Interviewer: An exposed valine, set in a strand crowded with charged side chains, marks this site on a VOC family protein from Pectobacterium. The binder is a nanobody, numbered sequentially along its chain.

The target sequence is: MNSPATQGVHHIGLVVSALEESSYFFTSLLGWKEVKRKEDYPAIFVSDGTVMLTLWQVQTSEPVPFDRKNNVGLHHLAIKIDNKAVLFKLFEKLSAHNINIEFAPSLINDGPAMHMMCYEPSGIRIEFYWSGQ

The starting binder is: QVQLVETGGGSVQAGDSLTLSCAASERISSINLLGWYRQVPGKEREPVAALYLYTDSTNYADSVEGRFTISRDNAKNTMYLRMSSLKPEDTAVYYCAALKEVREDSFEWYWGQGTQVTVSS

The predicted pose of the binder on its target:
Amino acid sequence: MNSPATQGVHHIGLVVSALEESSYFFTSLLGWKEVKRKEDYPAIFVSDGTVMLTLWQVQTSEPVPFDRKNNVGLHHLAIKIDNKAVLFKLFEKLSAHNINIEFAPSLINDGPAMHMMCYEPSGIRIEFYWSGQ
Amino acid sequence: QVQLVETGGGSVQAGDSLTLSCAASERISSINLLGWYRQVPGKEREPVAALYLYTDSTNYADSVEGRFTISRDNAKNTMYLRMSSLKPEDTAVYYCAALKEVREDSFEWYWGQGTQVTVSS
């Protein structure tokens, strides 16, 4: 087989505890747009034109929190950033909106790539990654 | 199955305007996202502009904002990209694409064949 059997990630489904707030993070703060909404689940699907995330409201009033160290599942989600200036502008915007920042934009090893890490309103760990190009 | 056909590409001088068209084989009102993407040889395909039909809103890449305008004509099942103040850096193959819900919660991407835009300095 001369090429992979797959062509990348089609979409990612996330269970969220604060659906509207998590949607706001992607839409209002990251500039993504709502693609579809399900009233019955409820769920909100969002996209930046390259990838789609499907956000599904957790079905219990006592959800188990995101915990990358104790729960098998997602450790973090890394989202590509096209340039350095956008990474820093996003950091300023997220900080101003009281998003929980784990660390500010910093070099990966000796660079030039840079990243930052935060938690979206439902507590899922999100990385923003600029490859240095 | 959505078929997309781009037209309107060509060679122009820096500062010129050009309008790309994307004809769809289905009603575009049934499509969740319509977008323009471009690819320079040796680089990844990148988003340029997108129309989100659920919210009737648009996104633009930073590099084209203020210069490019995405629009649609539902009656003609056609999406457009009006490109003004073109730069040599806009030289690329431009693709139109659609994201459509084909079954409940099941989405598929459809791509056109691409049209070349070349901007000379």

Designer: That valine is the target's Val35. Every structure and outcome here is computed, and none comes from measuring affinity.

Interviewer: The first step is Tyr52 to Ser in the binder's CDR2. The tyrosine rests on target Lys33 and Ser47 and hydrogen-bonds to the Gly49 backbone. Is predicted binding better, worse or the same as at the start?

Designer: Far worse. No reliable binding arrangement emerges. Serine keeps a hydroxyl but is probably too short to fill the ring's space.

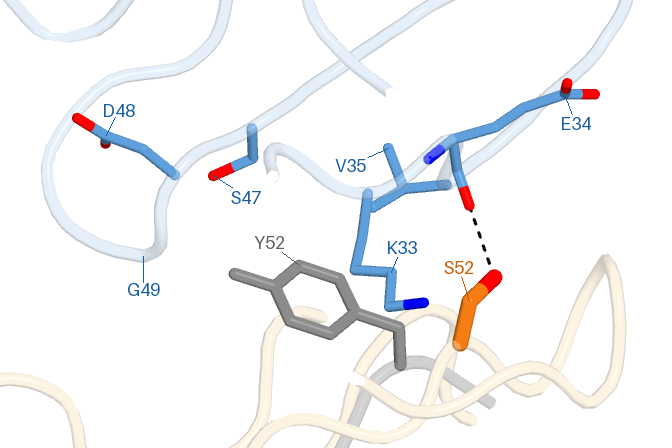
Tyr52 to Ser near target Lys33, Ser47 and Gly49, with the old side chain gray, the new one orange and target residues blue. In every panel, a dashed line is a polar contact in that particular model; the discussion ignores those that don't recur across predictions.

Interviewer: In CDR1, Asn32 lies against target Val35. Tell me whether Asn32 to Asp affects predicted binding.

Designer: It seems to: binding weakens sharply, and the model cannot place the binder confidently. The shape hardly changes, so the likely cost is a charge against a nonpolar side chain, or losing the amide's hydrogen-bond donor.

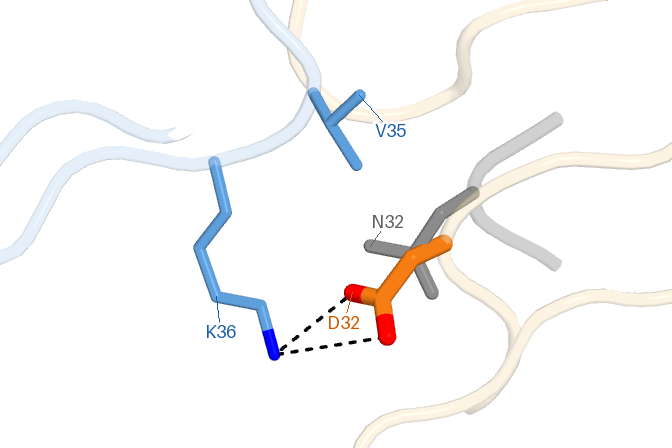
Asn32 to Asp beside target Val35 and Lys36.

Interviewer: Leu33 to Arg comes with Phe107 to Val. The leucine grazes target Ser47 and Gly49. The phenylalanine, in CDR3, lies on target Val35, Lys36, Phe45 and Met52, and its backbone hydrogen-bonds to His10. State whether the pair is favourable or unfavourable in the prediction.

Designer: Strongly unfavourable, with no dependable complex. Arginine brings charge near a largely nonpolar patch and valine covers less of it, so either could be responsible.

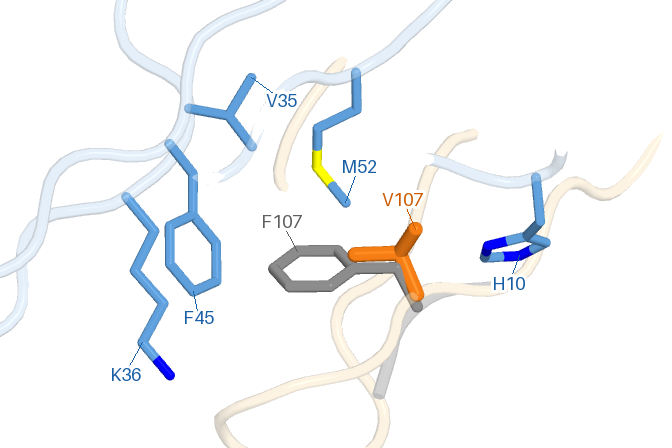
Phe107 to Val, laid onto the earlier design's pose, with target His10, Val35, Lys36, Phe45 and Met52.

Interviewer: Ser57 in CDR2 touches target Lys33. Tag the prediction for Ser57 to Asp: better, worse or tie.

Designer: Tie, so the starting design remains the running best. Aspartate touches the lysine without forming a salt bridge, and the binder's Asp105 picks up target Trp56. Having opposite charges close together is apparently not enough.

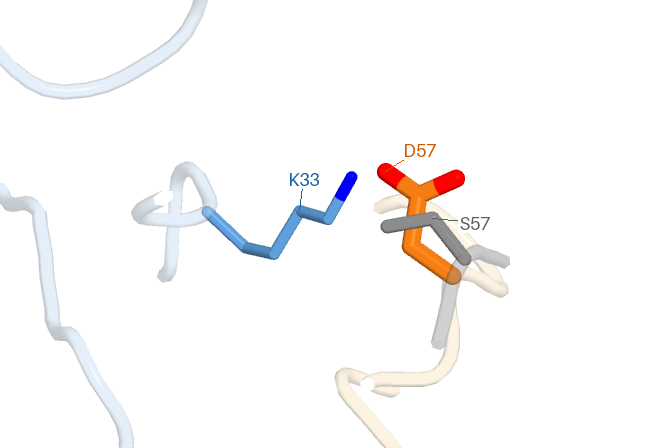
Ser57 to Asp beside target Lys33.

Interviewer: Asp105 in CDR3 forms salt bridges with target Lys36 and Lys38 and leans on Phe45. What is your verdict on Asp105 to Ile: a predicted help, a hindrance or neither?

Designer: A hindrance. Isoleucine sits against target Phe45 and Trp56, but that nonpolar contact does not seem to repay the lost pairing with the lysines.

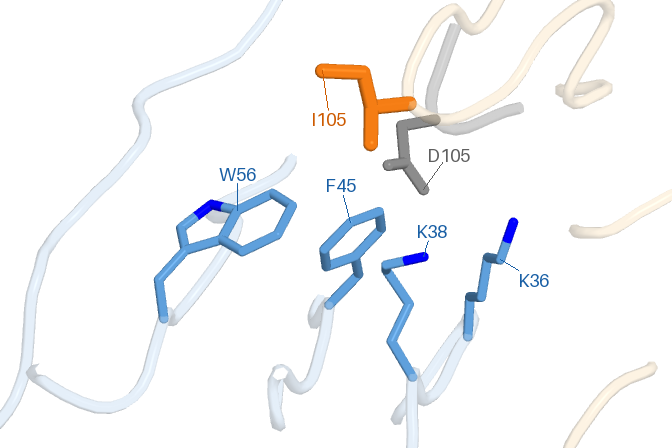
Asp105 to Ile among target Lys36, Lys38, Phe45 and Trp56.

Interviewer: Take Ser57 to His with Glu108 to His. The serine touches target Lys33, while the CDR3 glutamate only brushes target His10. Is the variant modelled as better, worse or the same as the running best?

Designer: Much worse, with no convincing placement. Histidine may crowd the lysine, or losing an acid may matter near this basic surface. The effects cannot be separated.

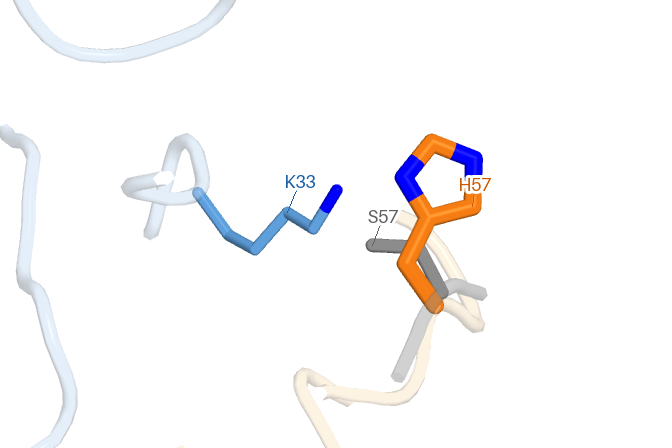
Ser57 to His beside target Lys33.

Interviewer: Thr55 in CDR2 rests on target Glu34. Tell me whether Thr55 to Asp changes the expected binding.

Designer: It appears to: binding is much weaker, and the binder's position becomes uncertain. A carboxylate facing the glutamate would probably be repelled.

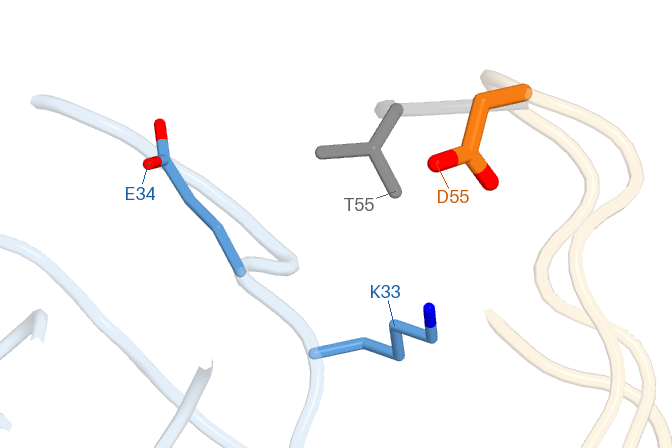
Thr55 to Asp near target Lys33 and Glu34.

Interviewer: For that same threonine against target Glu34, state whether Thr55 to Val is computed to be favourable or unfavourable.

Designer: Favourable, and it becomes the running best. Valine keeps the contact, while binder Tyr54 gains a hydrogen bond to the target's Arg37 backbone and binder Ser57 gains one to target Lys33. An uncharged branch may sit comfortably along the glutamate's carbon chain and help the loop settle.

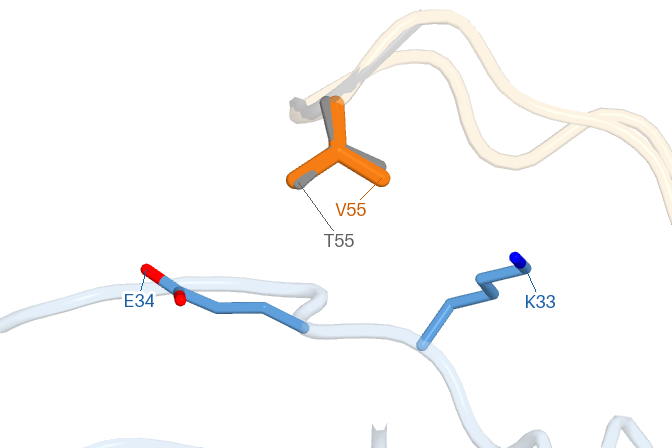
Thr55 to Val near target Lys33 and Glu34.

Interviewer: On that background, Tyr52 to Phe comes with Ser57 to Asp. The tyrosine now lies on target Lys33, Val35 and Ser47 and hydrogen-bonds to the Asp48 and Gly49 backbone. The serine hydrogen-bonds to target Lys33. Which predicted tag applies: better, worse or tie?

Designer: Better, and both are carried forward. Phe52 stays on target Lys33 and Ser47, and Asp57 now forms a salt bridge with that lysine, although Tyr54 loses its hydrogen bond to target Arg37. The ring seems to matter more than its hydroxyl. Aspartate alone ties on the earlier background, so neither substitution can take sole credit.

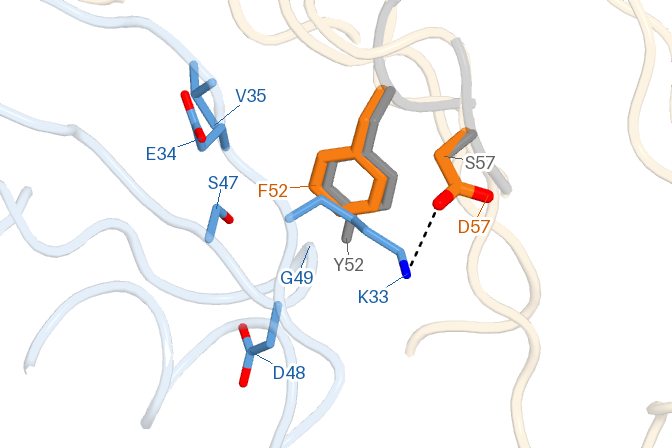
Tyr52 to Phe and Ser57 to Asp near target Lys33, Ser47, Asp48 and Gly49.

Interviewer: Now Phe107 to Arg, alone. The ring covers target Val35, Lys36, Phe45 and Met52, and the backbone bonds to His10. Is this an expected help, a hindrance or neither?

Designer: A major hindrance, leaving no trustworthy complex. Arginine presumably fits the nonpolar patch poorly and brings positive charge beside target Lys36. A need for a broad hydrophobic side chain would also fit the variant carrying valine here.

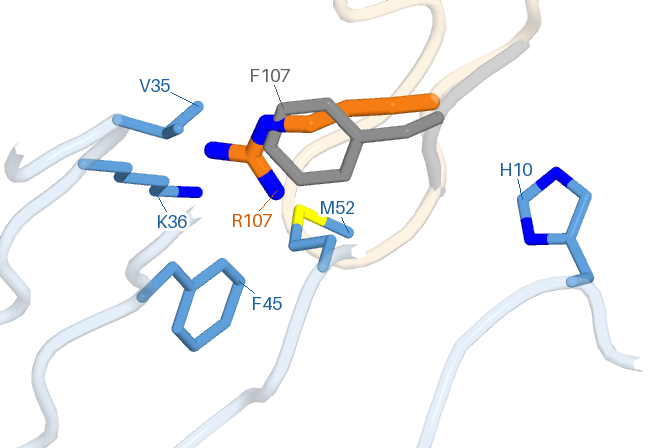
Phe107 to Arg, laid onto the earlier design's pose, with target His10, Val35, Lys36, Phe45 and Met52.

Interviewer: Arg103 in CDR3 has no lasting contact with the target. Is Arg103 to Ala predicted to be better, worse or the same as the running best?

Designer: About the same, and it is not kept. Alanine makes no consistent contact either, so this side chain probably contributes little to the interface.

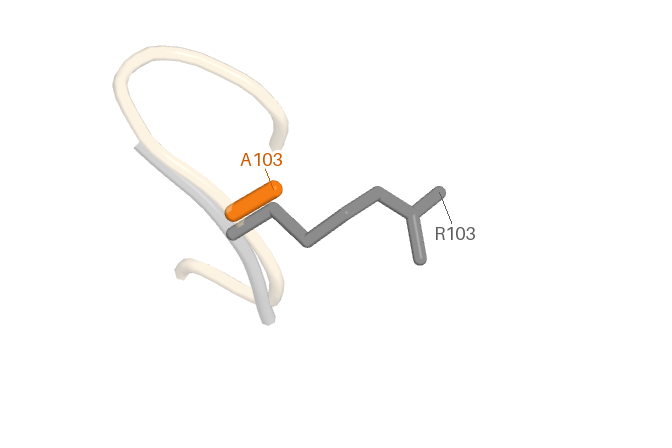
Arg103 to Ala, with no target residue close enough to draw.

Interviewer: Thr58 in CDR2 only skims target Lys33. Tell me whether Thr58 to Ile affects modelled binding.

Designer: It doesn't appear to, so threonine stays. Isoleucine is just as peripheral. Binder Tyr54 regains its hydrogen bond to target Arg37 and binder Asp105 touches target Trp56, but these additions bring no clear advantage.

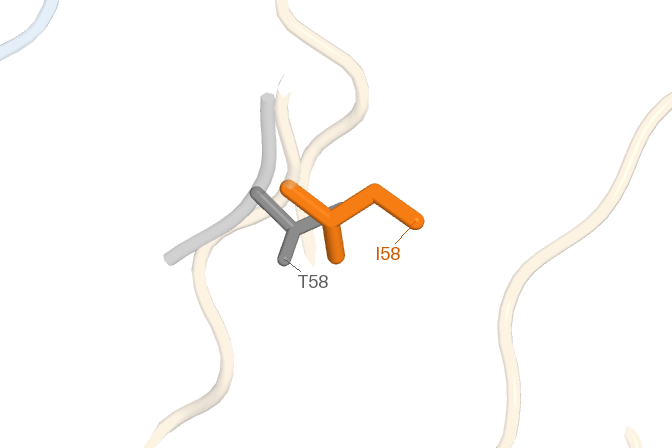
Thr58 to Ile, with no target residue near enough to show.

Interviewer: Consider Tyr54 to Asp with Asn59 to Glu, both in CDR2. The tyrosine stretches along the target from Glu34 to Arg37. The asparagine touches target Lys33 and hydrogen-bonds to the Gly31 backbone. State whether the prediction is favourable or unfavourable.

Designer: Very unfavourable, and no credible arrangement is found. Aspartate gives up the ring's broad contact and adds charge near target Glu34, while glutamate cannot donate a hydrogen bond as asparagine does. Either might explain it.

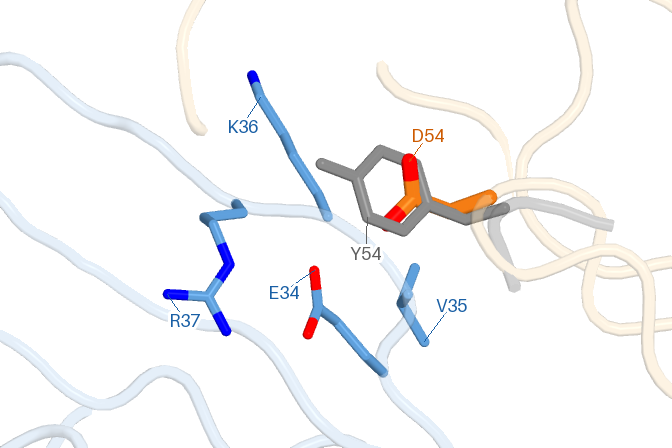
Tyr54 to Asp along target Glu34, Val35, Lys36 and Arg37.

Interviewer: Back in CDR1, Leu33 makes only glancing contact with target Ser47 and Gly49. Tag Leu33 to Ile as a predicted better, worse or tie.

Designer: Better, and it joins the running best. Isoleucine presses against target Val35 and binder Phe52 reaches target Gly49, though binder Asn32 loses a hydrogen bond to the Val35 backbone. Branching nearer the main chain probably puts nonpolar bulk where the valine can meet it.

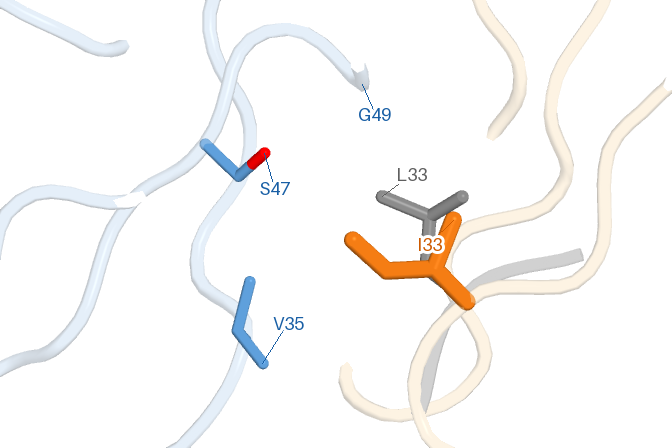
Leu33 to Ile near target Val35, Ser47 and Gly49.

Interviewer: With Ile33 resting on target Val35, what is the computed verdict on Ile33 to Thr: help, hindrance or neither?

Designer: A large hindrance. Threonine hardly reaches the valine, and binder Phe52 making contact there does not compensate. Threonine branches in the same place but is smaller and polar, so branching alone seems insufficient.

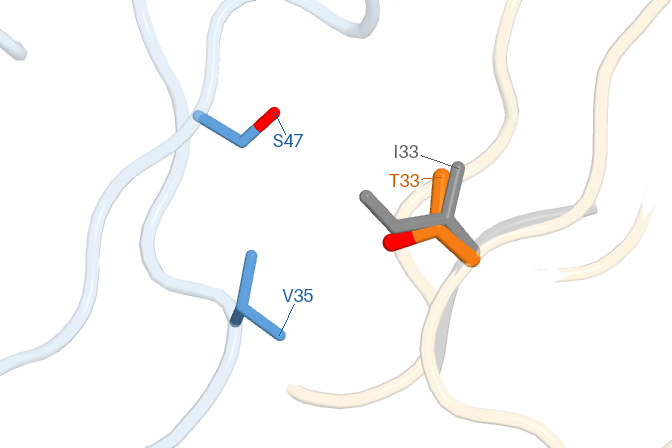
Ile33 to Thr near target Val35 and Ser47.

Interviewer: Take Phe52 to Gln with Asp105 to Thr. The ring lies on target Lys33, Ser47, Asp48 and Gly49. The aspartate pairs with target Lys36 and Lys38 and touches Phe45. Is predicted binding better, worse or the same as the running best?

Designer: Far worse, with no secure placement. Removing the ring and removing the charge each hurt in earlier steps, so both may contribute, in unknown shares.

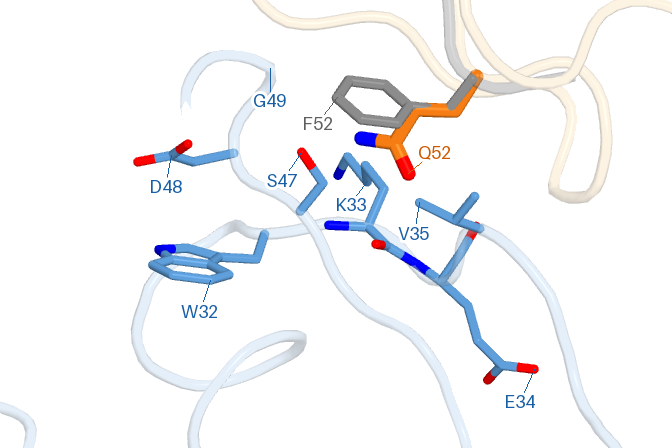
Phe52 to Gln, laid onto the earlier design's pose, with target Lys33, Ser47, Asp48 and Gly49.

Interviewer: Which design comes out best overall?

Designer: The one combining Leu33 to Ile, Tyr52 to Phe, Thr55 to Val and Ser57 to Asp. It has a confidently modelled interface and is predicted to bind far better than the start.

Its sequence is: QVQLVETGGGSVQAGDSLTLSCAASERISSINILGWYRQVPGKEREPVAALFLYVDDTNYADSVEGRFTISRDNAKNTMYLRMSSLKPEDTAVYYCAALKEVREDSFEWYWGQGTQVTVSS

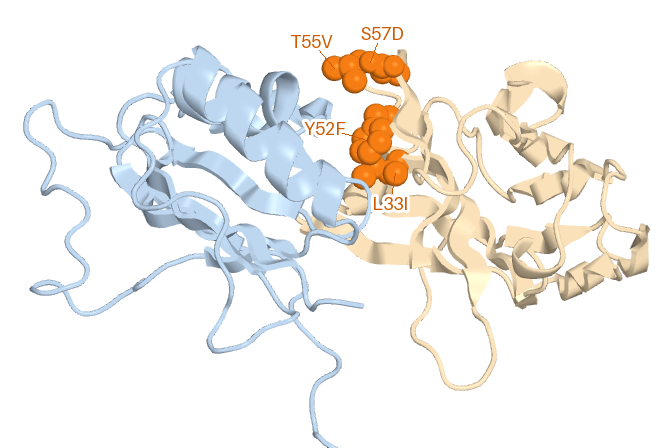
The whole final complex, with the target pale blue, the binder pale orange and side chains that differ from the start as orange spheres.

Interviewer: What does this target want from a binder?

Designer: The predictions favour nonpolar cover around target Val35, flanked by acids that reach the lysines. On the binder, that means isoleucine at 33 and neutral asparagine at 32 against the valine, an aromatic ring at 52 over target Lys33 and Ser47, and phenylalanine at 107 on target Phe45 and Met52. Valine suits position 55, opposite target Glu34.

Binder Asp105 is favoured between target Lys36 and Lys38, and Asp57 pairs with target Lys33, though its own benefit is uncertain. Binder Glu101 and Glu104 also form salt bridges, and Tyr37, Tyr54 and Asn59 line the interface, but none is varied alone. Positions 58 and 103 tolerate the substitutions tried.

The predictions argue against aspartate at 32 or 55, small polar residues at 33 or 52, arginine at 107 and removing the charge at 105. Although the strand is rich in lysines, an acid seems to help only where it can actually pair with one.